Interviewer: A phenylalanine sits in a loop of this site, just ahead of a helix. What protein does it belong to?

Designer: A TusA family sulfurtransferase from Bacillota, and our binder is an antibody Fv. All structures and binding effects here are computed, so they may be mistaken.

Interviewer: The target sequence is: MSKKIDCLGDFCPIPLLKAEQEYKKIKNGEKFTIITDLSCATSNIRSAFKDEKCIIEDEEEMPGIWKITIKKL

The starting Fv, numbered sequentially along each chain, is: VH: EVQLQQPGPVLVKPGASVRMSCKASGYTFTDGSINWVKQSHGKSLEWIGIISPEFGIAKYNQKFKGKATLTVDTSSSTAYMELNSLTSEDSAVYYCTRLSLDDETGRVKSYWGQGTSVTVSS VL: DVVLTQTPLSLPVNIGDQASISCKSTKSLLHNDGMSYLDWYLQKPGQSPQLLIYLASNRASGVPDRFSGSGSGTDFTLKISRVEAEDLGVYYCFQRLRSKTFGSGTKLEIK

Predicted complex (target, then binder):
Amino acid sequence: MSKKIDCLGDFCPIPLLKAEQEYKKIKNGEKFTIITDLSCATSNIRSAFKDEKCIIEDEEEMPGIWKITIKKL
Amino acid sequence: EVQLQQPGPVLVKPGASVRMSCKASGYTFTDGSINWVKQSHGKSLEWIGIISPEFGIAKYNQKFKGKATLTVDTSSSTAYMELNSLTSEDSAVYYCTRLSLDDETGRVKSYWGQGTSVTVSS
Amino acid sequence: DVVLTQTPLSLPVNIGDQASISCKSTKSLLHNDGMSYLDWYLQKPGQSPQLLIYLASNRASGVPDRFSGSGSGTDFTLKISRVEAEDLGVYYCFQRLRSKTFGSGTKLEIK
Repeated sequence: MSKKIDCLGDFCPIPLLKAEQEYKKIKNGEKFTIITDLSCATSNIRSAFKDEKCIIEDEEEMPGIWKITIKKL
Repeated sequence: EVQLQQPGPVLVKPGASVRMSCKASGYTFTDGSINWVKQSHGKSLEWIGIISPEFGIAKYNQKFKGKATLTVDTSSSTAYMELNSLTSEDSAVYYCTRLSLDDETGRVKSYWGQGTSVTVSS
Repeated sequence: DVVLTQTPLSLPVNIGDQASISCKSTKSLLHNDGMSYLDWYLQKPGQSPQLLIYLASNRASGVPDRFSGSGSGTDFTLKISRVEAEDLGVYYCFQRLRSKTFGSGTKLEIK
């Protein structure tokens, strides 16, 4: 059910902007996943969302490919 | 299936401008950035720039600033590149391309248009 | 600017041979994340380029196991363990750490 947002080959600051836009659309309890080859995107997203009630999980799908899941609480 | 469709060959005069399209299908157009690449006959590839369809934000290779303009029309799922002040140096094949994650393999895959051949006749 | 120098420029082979292509960068492509931001593309005759290897050593989807990439920082190698007819074309390395640039290309052709 969670939406995947493909940011492979995107550039700074596009992954963060996509995450912010999708976060505004989702309801409490919903989540989405950012797919990126920018390894620092996780820390950028965590920093931008630090005051939000959300859970952020990241995993390295393959070397250099990250999945960042954001769940709104 | 993901496709990037580009128009066939064009013949243009020096000093003119040309705008070429890259029509995307088979995926959500705003979910990926589109790169543009130049290939001169018998020569290497040159990266021109990249545009995010979601935000209309573009970045350019410094060599192509002032020469190329990248835009998108999200209602038609189409990316555009305009080249101005054409000279014989601009005669080339121009590709649009994007990367995506293949969910079945977990590996990256590239998608390319078939290229638009631009000939600037002197 | 980052310049990518490929050697050789032309590589004649027989079917079944091993092939090795070098790409050297004027600046390190190693990011603080431990990955080197160098990819390999193949352009077969009359076709658009297609991704073979990304981030130095990861095969793209659908790329056979006979292709392997190695190297880090400034020195990179693409190897084909057993060349097949469908492997003929021009191979390009591509860096995407500092802007984006392509190498000069290596033409793989039959003797």

How does VH F55Y + R107W + V108P affect the thermodynamic favourability of binding?

Designer: It is predicted to go up, so this design becomes the parent. In CDR-H2, Tyr55 keeps phenylalanine's contacts with the target's helical Ile14, Leu17 and Lys18, and adds hydrogen bonds to Gln21 and the helix backbone. In CDR-H3, Trp107 meets target Met62 as arginine did, while Pro108 reaches Leu8 as well as Ile65. The new hydroxyl plausibly helps, but the substitutions share the credit.

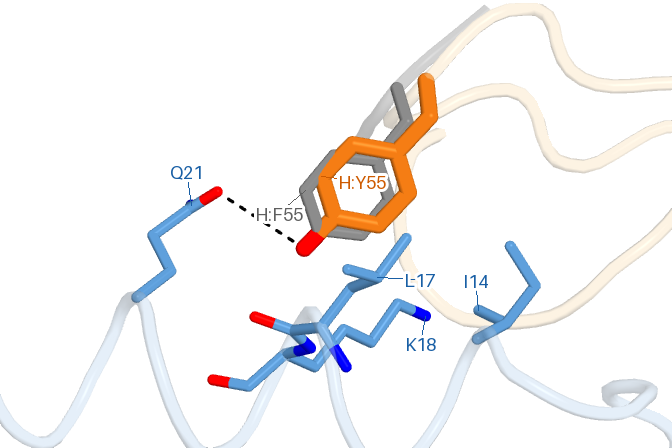
VH F55Y beside Ile14, Leu17, Lys18 and Gln21, with the old side chain gray, the new one orange and target residues blue. Throughout, dashed lines are the polar contacts of just the one model drawn; the discussion ignores those that don't recur across predictions.

Interviewer: Tell me if VH E54Y + G106E compromises binding.

Designer: Yes, predicted binding is compromised, so the parent stays. Tyr54 rests against target Lys18 and Gln21 but gives up glutamate's hydrogen bond to Gln21, which neighbouring VH Tyr55 also loses. Glu106 forms a salt bridge with target Lys67, yet sits near Glu61, where repulsion may offset the gain.

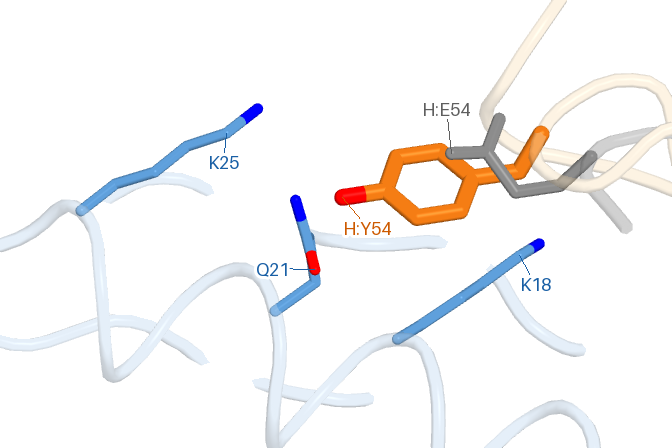
VH E54Y with target Lys18, Gln21 and Lys25.

Interviewer: True or false: VL L55I + N58L would outperform the parent.

Designer: False, it is expected to underperform, and we drop it. In CDR-L2, Leu55 and Asn58 lie against the target's Gly64 and Pro63, respectively. Their replacements only graze that loop, suggesting that shape matters more here than hydrophobicity alone.

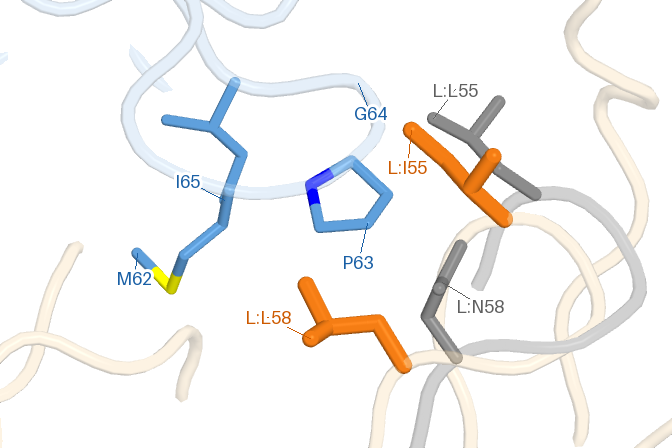
VL L55I + N58L with target Met62, Pro63, Gly64 and Ile65.

Interviewer: Does VH Y55S + VL L55H bring about stronger binding than the parent's?

Designer: No, modelled binding weakens, and the parent stands. Serine seems too short to reach the target helix, losing both tyrosine's packing and its hydrogen bonds. VL His55 keeps the Gly64 contact and hydrogen-bonds to the backbone of target Asp37, apparently without making up the difference.

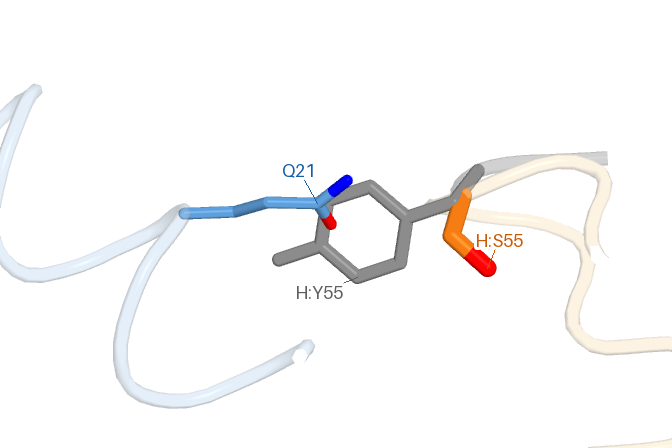
VH Y55S near target Gln21, with the old binder laid onto the new pose.

Interviewer: Would VH L99P + S100T help or hurt the interaction?

Designer: Hurt, and badly in the prediction, so we discard it. Pro99 retains leucine's contact with target Gly9 but loses Leu8, while Thr100 preserves the hydrogen bond to Asp6. VH Ser33 and Ser52 also leave target Phe11. Proline may distort CDR-H3, though the contacts don't fully explain so large a drop.

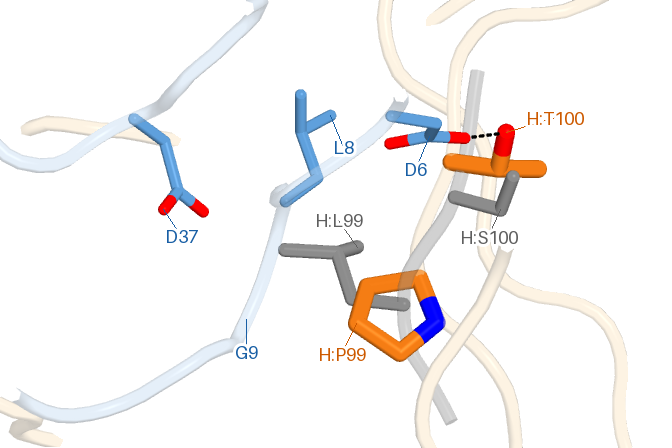
VH L99P + S100T with target Asp6, Leu8, Gly9 and Asp37.

Interviewer: What happens to the favourability of binding with VH D102Q + VL H31E + A56N?

Designer: It falls sharply in the model, with no reliable bound arrangement, so the parent stays. Of the original residues, only VL His31 has a steady contact, a hydrogen bond to target Ser39. Losing that could matter, but the contacts can't identify the cause.

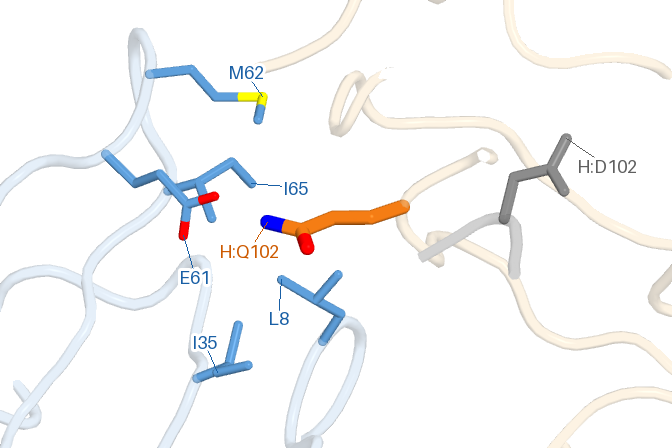
VH D102Q with target Leu8, Ile35, Glu61, Met62 and Ile65.

Interviewer: Tell me whether VH S33G + I50L + S100D compromises binding.

Designer: Yes, severely by prediction: the Fv can't be placed with confidence, and none is kept. In the parent, Ser33 hydrogen-bonds to target Asp10, Ile50 touches Phe11, and Ser100 hydrogen-bonds to Asp6. Glycine removes a hydroxyl, leucine changes the branching, and aspartate would face another acid. Any could contribute.

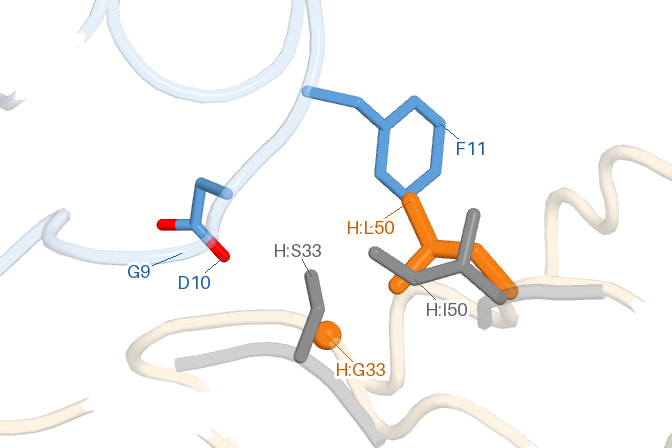
VH S33G + I50L near target Gly9, Asp10 and Phe11, with the variant laid onto the earlier design's pose.

Interviewer: True or false: VH S52T + Y55K would beat the parent.

Designer: False, it is predicted to fall far short and is set aside. Thr52 keeps serine's contact with target Ile14 but loses Phe11. Lys55 merely brushes Gln21, probably because a flexible, charged chain can't replace a ring lying along the helix. New salt bridges elsewhere, to target Lys25 and Asp6, don't rescue it.

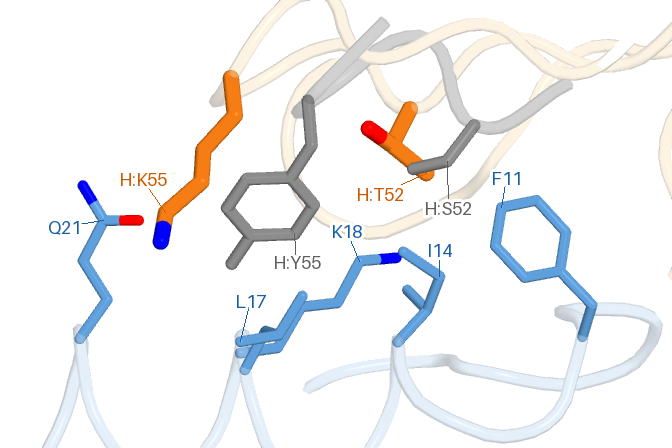
VH S52T + Y55K with target Phe11, Ile14, Leu17, Lys18 and Gln21.

Interviewer: Does VH Y55V + I57Y + VL R96H give stronger binding?

Designer: No, computed binding weakens greatly, with no trustworthy complex, so the parent remains. Valine lacks Tyr55's ring and hydroxyl, tyrosine adds bulk where Ile57 meets target Phe11 and Ile14, and histidine is unlikely to preserve Arg96's salt bridge with Asp37. Their effects can't be separated.

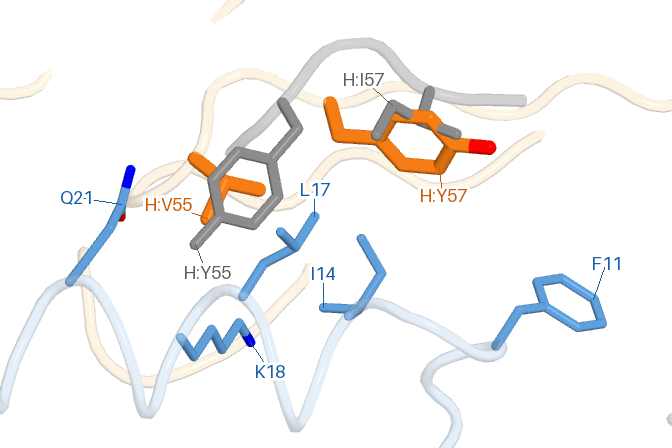
VH Y55V + I57Y with target Phe11, Ile14, Leu17, Lys18 and Gln21.

Interviewer: Would VH A58T + VL A56N + R96N help or hurt?

Designer: Help, according to the prediction, making this the new parent. VH position 58 and VL position 56 make no lasting contact before or after. In CDR-L3, Asn96 gives up the salt bridge to target Asp37 and only skims Gly9, Phe11 and Asp37. The pose shifts: VH Trp47 reaches Phe11, Ile50 reaches Asp10, and Ser33 hydrogen-bonds to Lys18 while leaving Phe11. Removing the long arginine may allow this reseating, although no design tests that alone.

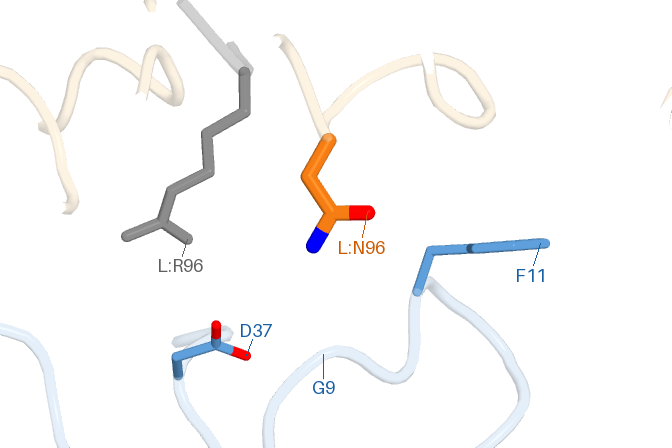
VL R96N with target Gly9, Phe11 and Asp37.

Interviewer: How is the favourability of binding affected by VH W107R + VL D33N?

Designer: It is predicted to go down, so we keep the parent. Arg107 holds target Met62 but loses tryptophan's contact with Pro63, and VH Ser100 loses its hydrogen bond to Asp6. VL Asn33 engages Ser39 just as aspartate does. That points toward the missing ring, though the lost negative charge could also matter.

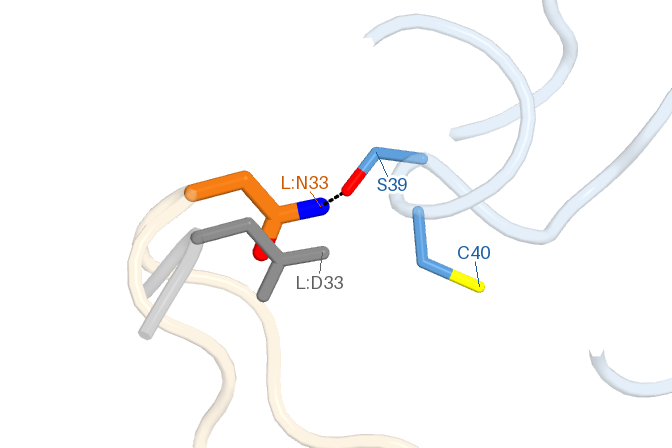
VL D33N with target Ser39 and Cys40.

Interviewer: Tell me if VL Y37F + N96Y compromises binding.

Designer: Yes, modelled binding suffers heavily, and both are dropped. Tyr37 lies against target Leu38 and hydrogen-bonds to the Ser39 backbone. Phenylalanine, lacking the hydroxyl, keeps neither contact, and Tyr96 finds no stable partner. The pose shifts, and VH Trp47 leaves Phe11 as older contacts return. The missing hydroxyl or renewed bulk at 96 may undo the reseating.

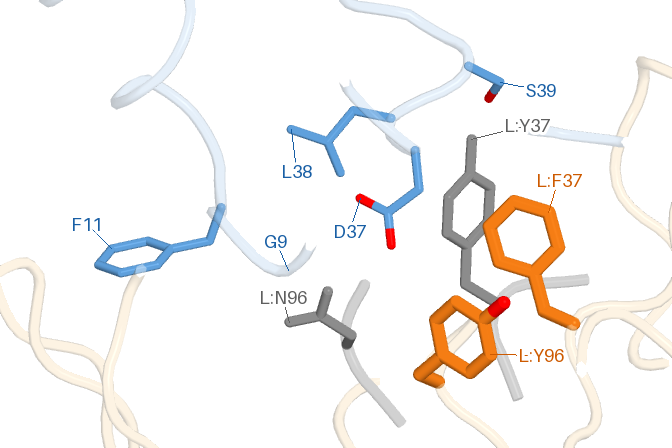
VL Y37F + N96Y with target Gly9, Phe11, Asp37, Leu38 and Ser39.

Interviewer: True or false: VL H31Y + M35K would outperform the parent.

Designer: True, it is expected to, and it becomes the parent. Both CDR-L1 positions go from glancing contacts to firmer ones. Tyr31 settles against target Cys40, which histidine scarcely reaches. Where methionine brushes Gly64, Lys35 forms a salt bridge with Glu60 and lies along Trp66. Lysine's hydrocarbon stem and charged tip seem well suited to that aromatic and acidic pair, though either substitution may drive the gain.

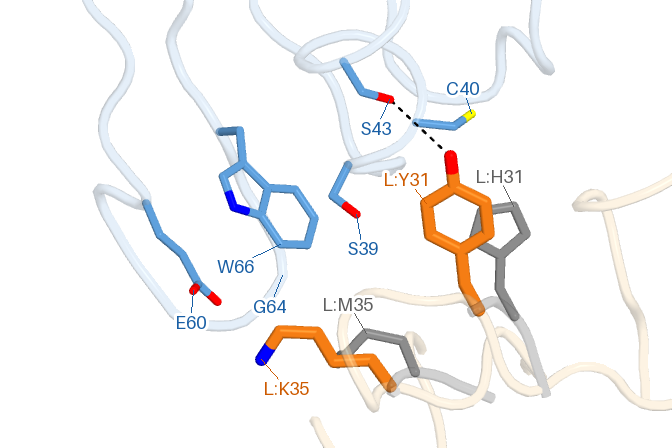
VL H31Y + M35K with target Ser39, Cys40, Ser43, Glu60, Gly64 and Trp66.

Interviewer: Does VH S33L + VL L55M bring about stronger binding?

Designer: No, predicted binding is much weaker, with no dependable placement, so the parent holds. VH Ser33 hydrogen-bonds to target Asp10 and Lys18, which leucine's side chain cannot do. VL Leu55 only lightly touches Gly64 and Trp66, making the serine's loss the likelier cause.

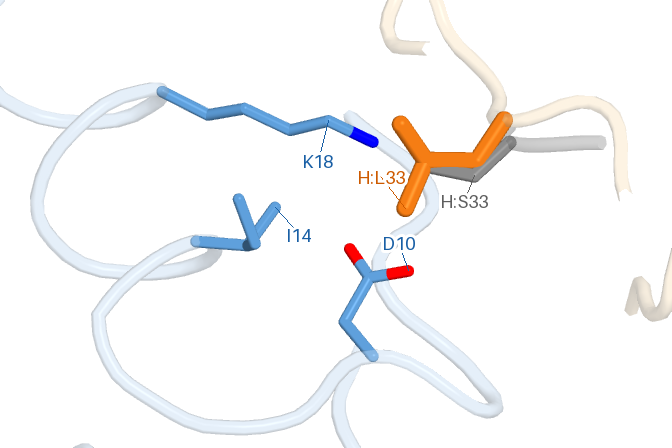
VH S33L with target Asp10, Ile14 and Lys18.

Interviewer: Would VH S33R + I57W help or hurt?

Designer: Hurt greatly, the model says, again without a credible complex, and neither is kept. Arginine might pair with target Asp10, but it is much longer than serine and could repel Lys18. Tryptophan may crowd the spot where Ile57 fits against Ile14, Leu17 and Lys18.

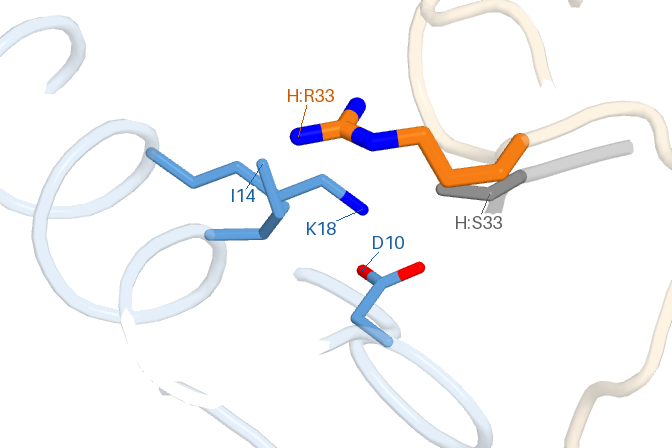
VH S33R with target Asp10, Ile14 and Lys18.

Interviewer: Which design comes out best overall?

Designer: The one carrying VH F55Y + A58T + R107W + V108P and VL H31Y + M35K + A56N + R96N. It is predicted to bind far better than the start, with a confidently modelled interface.

Its sequence is: VH: EVQLQQPGPVLVKPGASVRMSCKASGYTFTDGSINWVKQSHGKSLEWIGIISPEYGITKYNQKFKGKATLTVDTSSSTAYMELNSLTSEDSAVYYCTRLSLDDETGWPKSYWGQGTSVTVSS VL: DVVLTQTPLSLPVNIGDQASISCKSTKSLLYNDGKSYLDWYLQKPGQSPQLLIYLNSNRASGVPDRFSGSGSGTDFTLKISRVEAEDLGVYYCFQNLRSKTFGSGTKLEIK

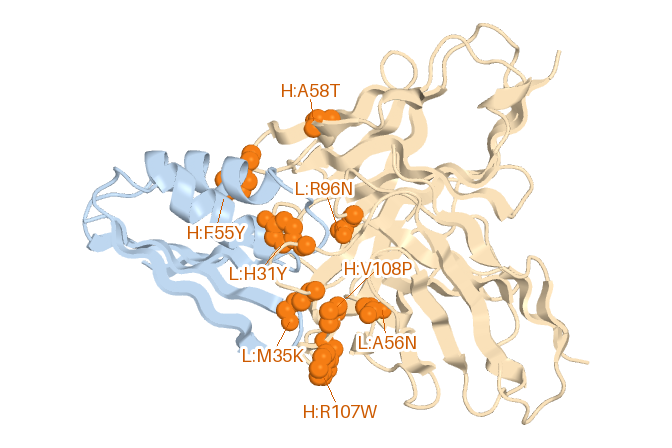
The whole final complex, with the target pale blue, the binder pale orange and side chains that differ from the start as orange spheres.

Interviewer: So what does this target want from a binder?

Designer: The predictions favor covering its hydrophobic patches while pairing the polar groups beside them. Target Phe11 sits against VH Trp47, Ile50 and Lys59 and VL Lys100. Along the helix, they favor a hydrogen-bonding ring at VH 55 and a compact aliphatic residue at VH 57. Small hydroxyl side chains suit VH 33 and 100, facing target Asp10 and Asp6. VH Leu99, Leu101, Trp107 and Pro108 cover the patch of Leu8, Met62, Pro63 and Ile65.

On VL, they favor tyrosines at 31 and 37 for the target's Leu38 to Cys40 stretch, lysine at 35 for Glu60 and Trp66, and a modest asparagine at 96.

The changes to avoid are losing the VH 55 ring, replacing VH Ser33, adding bulk at VH 57 or VL 96, and putting acids beside target acids. Because substitutions always come in groups here, each of these preferences remains an inference.